The target is a CYTH domain-containing protein from Bacteria candidate phyla.

Target sequence: MREIEIKAKVSDMSSLLSAIERAGITLSEPIKQHDVVYGQPGAADNAPGSTWLRIRTENDARVIFTLKQQHSGGLDSKEHETEVSDAAELAAIIATLGFTLYSDLTKTRRKAHYGGIEICVDVVDGLGSFIEAEKLAEDDADGTTIAADLWQELIKLGVDKADEVFDGYDVLMNRKLAEEQQVSTED

Starting minibinder sequence: DWRQFILALGVQATEEQLAEARASGAPPYMVRMIERFLRSLQEAYERNERRIARERRTGGQSS

Modelled complex:
């Protein structure tokens, strides 16, 4: 099974939340997620076949270790995860194995699951607000058709496809930070 | 103490990553992120060092 996911930037969170409520969709309580991501030395952003490791701390307590394998570029990956008892010890193990720090992000996420799809409404520190929709599919499923169906759901909620985002939050943050450094240097 | 050992290895590995980032001219935001991460591991090491010292004062009654 693989996850097919779409993502969009949200410019008007208030309108989105109202549309979700009008659709009868119940969002969960907010979950704080502190994500630290590691890559193999020299790994390129979104490279097919690349392996990424993540330590996620939820609500400053629950620690989740995730292995993420990029299936294709962007938002199409396989994930394997388990809970661990100690984030610092895990971080030390990952660093000792030679993985290098890639990103450090915090976000607040609210989830809903309906009609076989999952929606996440995210406020990402330093990046802004986003919505994701995803569906679990068989490995041989037509991802293009599934993504189109997911977009029809988001469009019903008032999401503009022109606001589509093709990269994960860590890639977006690193690009934003690199651009800010480049502008500062040129000034 | 296995926890102290692995934390020390992690600190050393992260120090090496920081040195490489500086030598290769990595962007300042990346260097700062590695520095922050190194400090977090050092603090974990120091906390565990204090735990070990407390356990030795109580005669090593628990491991």
């Amino acid at each position: 099974m693989r996850e097919i996911e779409i993502k969009a930037k949200v410019s008007d969170m208030s309108s989105l939340l109202s549309a979700i409520e009008r659709a009868g969709i119940t969002l969960s309580e907010p979950i704080k997620q502190h994500d630290v991501v590691y890559g193999q030395p020299g790994a390129a952003d979104n490279a097919p076949g690349s392996t990424w490791l993540r330590i996620r701390t939820e609500n400053d307590a629950r620690v989740i270790f995730t292995l993420k394998q990029q299936h294709s570029g962007g938002l199409d990956s396989k994930e394997h995860e388990t809970e661990v008892s100690d984030a610092a010890e895990l971080a030390a193990i990952i660093a000792t194995l030679g993985f290098t720090l890639y990103s450090d992000l915090t976000k607040t996420r609210r989830k809903a699951h309906y009609g076989g799809i999952e929606i996440c409404v995210d406020v990402v520190d330093g990046l802004g607000s986003f919505i994701e929709a995803e569906k679990l599919a068989e490995d041989d499923a037509d991802g293009t058709t599934i993504a189109a169906d997911l977009w029809q759901e988001l469009i019903k909620l008032g999401v503009d496809k022109a606001d589509e985002v093709f990269d994960g939050y860590d890639v977006l943050m690193n690009r934003k930070l690199a651009e800010e450094q480049q502008v500062s240097t040129e000034d | 103490d296995w926890r102290q050992f692995i934390l020390a290895l992690g600190v050393q590995a992260t120090e090496e990553q920081l040195a490489e980032a500086r030598a290769s001219g990595a962007p300042p935001y990346m260097v700062r992120m590695i520095e922050r991460f190194l400090r977090s591991l050092q603090e974990a090491y120091e906390r565990n060092e204090r735990r070990i010292a407390r356990e030795r004062r109580t005669g090593g009654q628990s491991s």

Every structure and effect on binding described here is a computational prediction, not a measurement.

Q: In the binder's second helix, M33 lies across target residues L101 to D104, and A44 grazes the target's A88. Would M33->I with A44->G be expected to raise or lower binding relative to the starting design, our first baseline?

A: Lower it sharply, most likely, so the baseline stays. No reliable bound arrangement emerges. Glycine may destabilize the helix, but the two substitutions cannot be judged separately here.

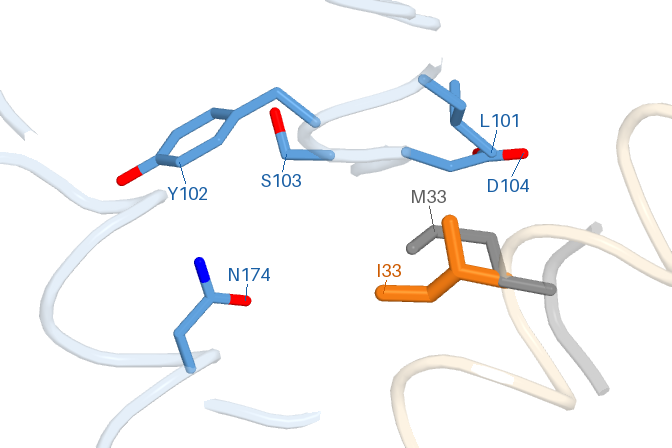
M33->I near target L101 to D104, with the old side chain gray, the new one orange and target residues blue. In every panel, a dashed line is a polar contact in that particular model; the text counts only contacts that most of the models share.

Q: Binder R3 forms salt bridges with target D86 and E89, while binder F37 rests against target Y38, A91 and L101. What do R3->K and F37->A do to the interaction?

A: They tighten it greatly in the prediction, and this variant becomes the baseline. K3 keeps the bridge to D86, and A37 only brushes L101. Phenylalanine may have been too bulky to let the helix settle, though the lysine could also contribute.

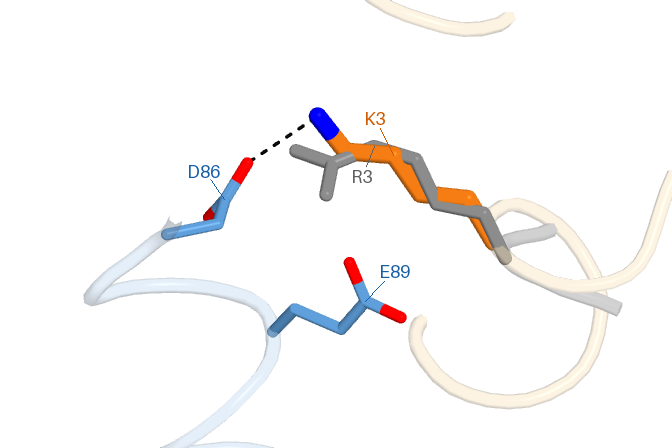
R3->K beside target D86 and E89.

Q: Binder Q17 hydrogen-bonds to the backbone of target F99 and touches T100; binder Y29 leans on the target helix bearing N174, L177 and A178. Say we introduce Q17->Y and Y29->K. Gain, loss, or no real change?

A: A large predicted loss, and neither is kept. The binder can no longer be placed with confidence. Losing glutamine's hydrogen-bonding amide, the broad ring at position 29, or both could be responsible.

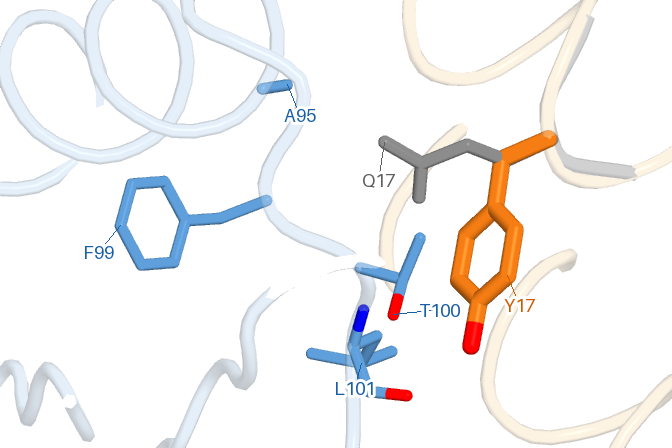
Q17->Y, overlaid on the baseline's pose, near target F99, T100 and L101.

Q: Binder L7 sits against target A88, and binder R36 just reaches target D104. Is a variant with L7->F and R36->N at least as good as the baseline?

A: No, its predicted binding falls short. F7 spreads over target A88, E89 and A92, and binder L41 picks up target A91, but N36 has no lasting contact. The added packing does not explain the decline; perhaps the ring fits this helical surface less comfortably than leucine.

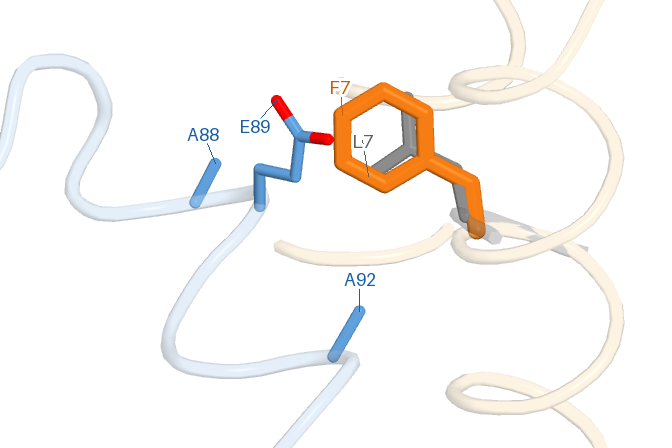
L7->F beside target A88, E89 and A92.

Q: Binder A13 touches target A95, and binder P28 touches target Q181. Would A13->V with P28->N disrupt binding?

A: No, modelled binding looks undisturbed, and the baseline stays. Both positions keep their partners. N28 adds a backbone hydrogen bond with Q181, while binder Q17 slips off target T100, so small gains and losses may cancel.

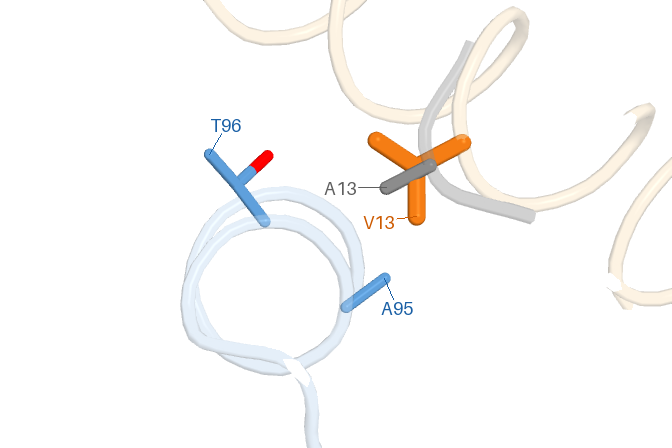
A13->V beside target A95 and T96.

Q: Binder M30 skims target L101 and Y102, and binder S40 has no consistent partner. With M30->K and S40->R, which way does binding move, if at all?

A: Upward: predicted binding improves, and both substitutions join the baseline. K30 makes no stable contact in this model, but R40 lies against target H34 and forms a salt bridge with D104. Arginine's long reach to that acidic strand residue is the likeliest reason, although it is not tested alone.

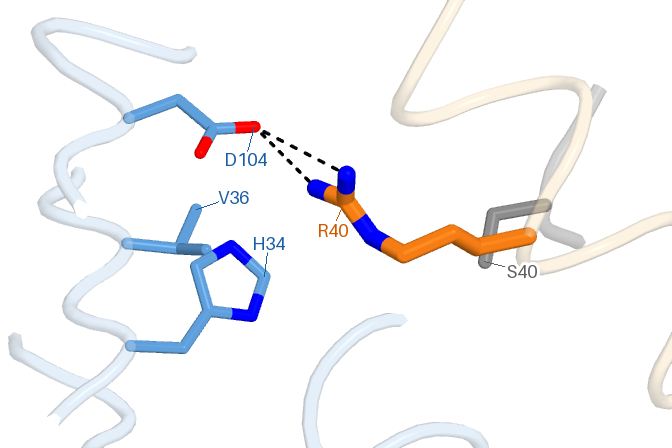
S40->R beside target H34, V36 and D104.

Q: Binder G10 lightly meets target A92, A95 and T96, and binder I34 rests on target L101. Should G10->M with I34->F raise or lower binding?

A: Lower it greatly, by the prediction, and both are dropped. No dependable complex is found. Glycine probably lets the first helix approach the target closely, leaving little room for methionine, and phenylalanine may also crowd L101.

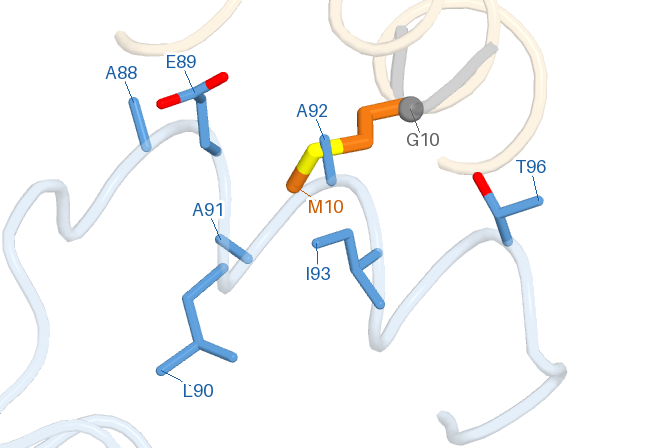
G10->M, overlaid on the baseline's pose, near target A88 to I93 and T96.

Q: Binder K3 pairs with target D86 and lies along E89, while binder A37 now nestles against target L101. What does restoring the original residues, K3->R and A37->F, do to the interaction?

A: It is predicted to loosen considerably, so K3 and A37 remain. R3 bridges to E89 instead of D86. F37 regains target Y38 and A91 alongside L101, but binder I34 loses its hold on L101. This fits a large ring displacing its neighbor, although positions 3 and 37 have again changed together.

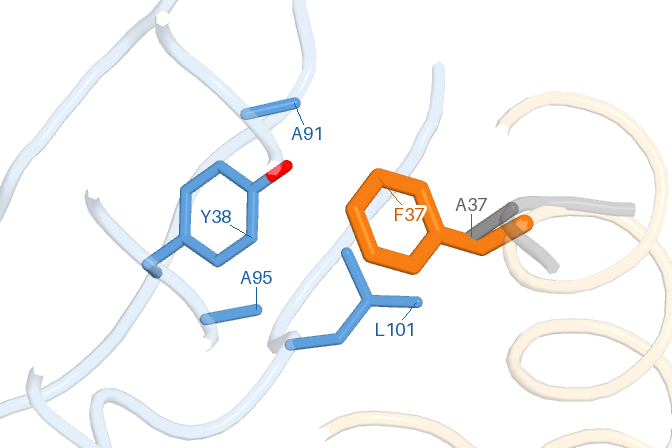
A37->F among target Y38, A91, A95 and L101.

Q: Binder Y29 covers target N174, L177 and A178, and binder R40 engages target H34 and D104. Suppose we make Y29->V and R40->F. Gain, loss, or little difference?

A: A loss in computed binding, so the baseline stands. V29 reaches only L177, and F40 shifts to target A87 and A88, giving up the salt bridge. Both the smaller packing surface at 29 and the missing charge at 40 are plausible costs.

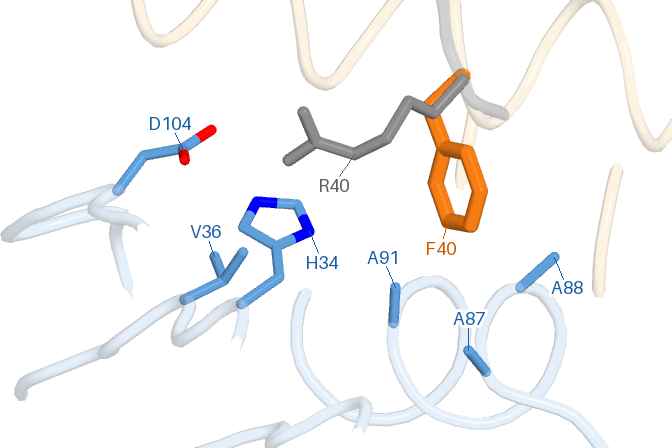
R40->F near target H34, A87, A88 and D104.

Q: Binder I6 fits against target A92 and I93, next to binder L7 on target A88. Does a variant with I6->K and L7->T at least match the baseline?

A: No, it is predicted to fall far short. K6 turns to form a salt bridge with target E89, which T7 only grazes. The new charge pair apparently cannot replace nonpolar packing on this target helix.

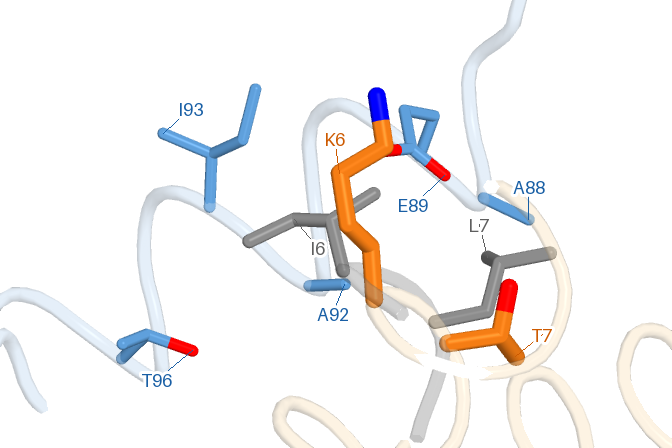
I6->K and L7->T near target A88, E89, A92 and I93.

Q: Binder L7 and A13 contact target A88 and A95, respectively. Would L7->K with A13->F disrupt binding?

A: Yes, severely in the model, and neither is retained. K7 trades A88 for a salt bridge with target E89, binder K3 loses its bridge to target D86, and F13 covers target A95 and T96. The lysine may sacrifice useful packing, while the ring may be too large for a close approach.

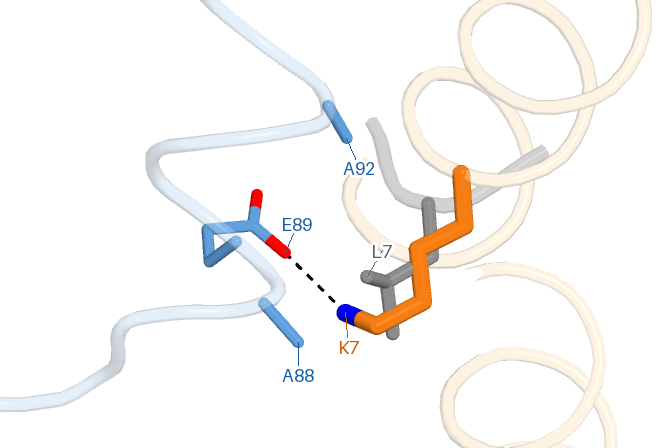
L7->K beside target A88, E89 and A92.

Q: Binder T14 has a glancing contact with target A95, and binder M33 spans target L101 to D104. In which direction, if any, do T14->V and M33->I shift binding?

A: Upward: computed binding improves, making this the new baseline. V14 still only grazes A95, and I33 keeps L101, S103 and D104, so these contacts offer no clear explanation. Isoleucine is evidently acceptable here, which suggests that the first variant suffered from A44->G or from its different surrounding sequence.

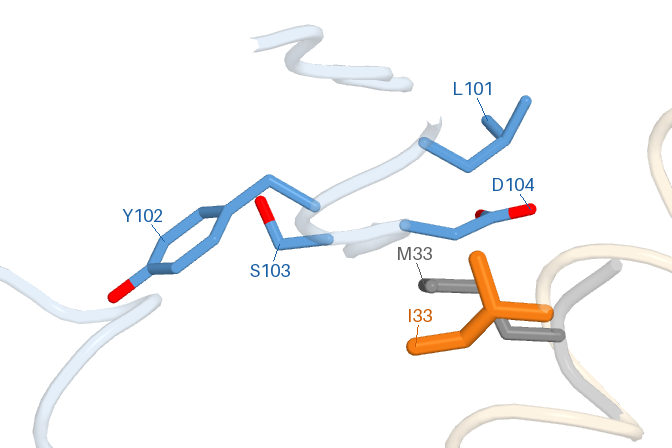
M33->I along target L101, Y102, S103 and D104.

Q: Binder I33 rests on that same target strand, where binder R36 now forms a salt bridge with target D104. Would I33->R with R36->Y be expected to raise or lower binding?

A: Lower it steeply, the model predicts, and the baseline holds. R33 hydrogen-bonds to target N174 and the Y102 backbone, while Y36 hardly meets D104. Meanwhile, binder Y29 loses N174, and binder Q17 and K30 lose their hydrogen bonds to the backbone of target L101 and Y102. R33 seems to take over its neighbors' partners, and the lost salt bridge may add to the cost.

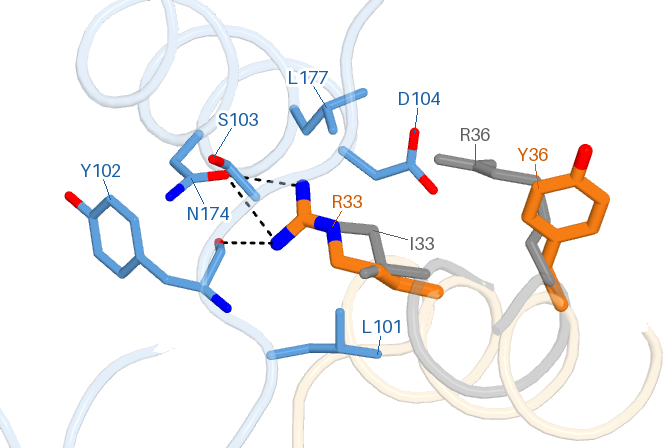
I33->R and R36->Y near target L101 to D104 and N174.

Q: Binder I6 contacts target A92 and I93; binder Q17 touches target T100 and hydrogen-bonds to the backbone of F99 and L101. What do I6->Y and Q17->H do to the interaction?

A: They loosen it greatly in the prediction and are set aside. Y6 merely brushes A92, and H17 keeps T100 without the hydrogen bonds. Binder K3 gains a bridge to target E89 and binder Y29 reaches target Q181, but these apparently cannot offset the lost aliphatic packing and amide bonding.

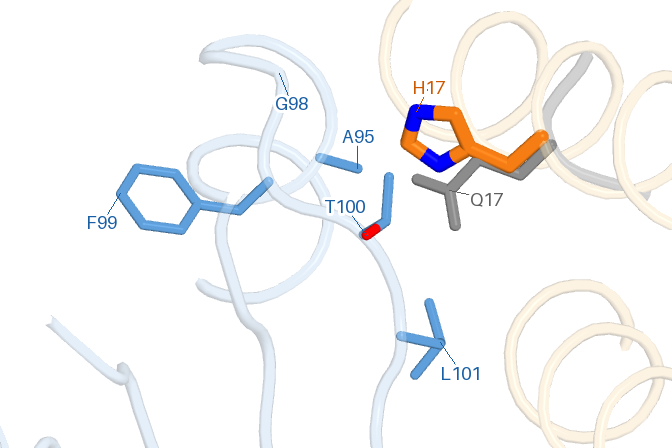
Q17->H beside target F99, T100 and L101.

Q: Binder I6 sits on target A92 and I93, and binder I33 on target L101, S103 and D104. Does a variant with I6->L and I33->L clear the bar set by the baseline?

A: No, predicted binding is weaker. L6 adds target E89 and L33 adds target Y102, with further gains by binder K3 and Y29. However, binder L9 leaves target T96, and binder Q17 and K30 lose their hydrogen bonds to target L101 and Y102. Different side-chain branching may be enough to shift how the helices sit.

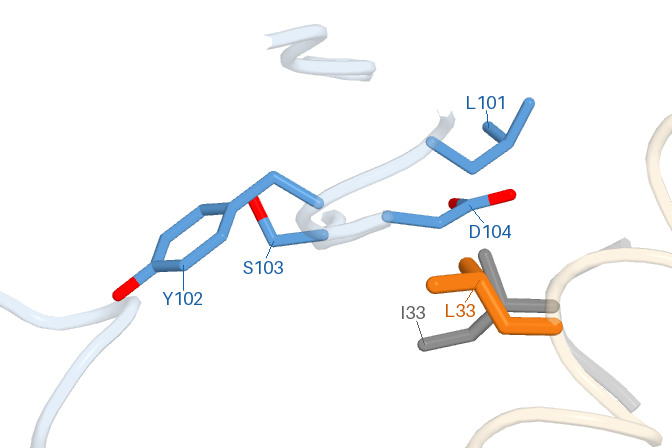
I33->L along target L101 to D104.

Q: Binder I34 now only skims target L101, and binder R36 pairs with target D104. Would I34->V with R36->N disrupt binding?

A: No, predicted binding is about the same, and the baseline is kept. V34 settles against L101, while N36 gives up the salt bridge. Valine may compensate, or that bridge may be dispensable with binder R40 also available to D104.

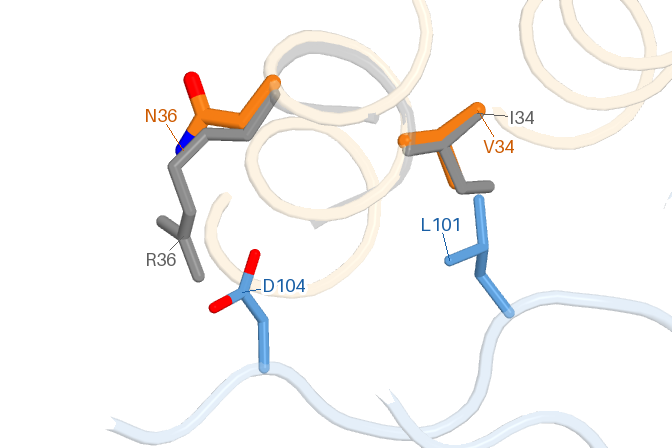
R36->N and I34->V near target L101 and D104.

The best design carries R3->K, T14->V, M30->K, M33->I, F37->A and S40->R. Its interface is confidently modelled, and it is predicted to bind far better than the starting design.

Final sequence: DWKQFILALGVQAVEEQLAEARASGAPPYKVRIIERALRRLQEAYERNERRIARERRTGGQSS

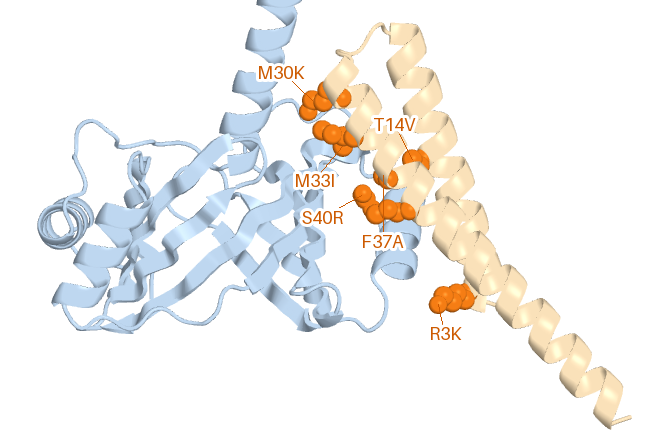
The whole final complex, with the target pale blue, the binder pale orange and side chains that differ from the start as orange spheres.

Because substitutions come in pairs, the preferences at single positions are inferences. On the binder's first helix, the predictions favor aliphatic I6 and L7 against target A88, A92 and I93, with L9 on target T96. They also favor small residues at binder positions 10 and 13, lysine at 3 facing target D86, and glutamine at 17 to bond with the backbone of target F99 and L101.

On the second helix, they favor tyrosine at 29 against target N174, L177 and A178, and compact nonpolar side chains around target L101: isoleucine at 33, isoleucine or valine at 34, and alanine at 37. Binder K30 can reach the backbone of target Y102, and binder R40 suits target H34 and D104, while the arginine at 36 appears more replaceable.

The predictions disfavor bulk at binder positions 10, 13, 34 and 37, polar or aromatic replacements at 6 and 7, and new contacts that come at the expense of existing hydrogen bonds to the target's backbone.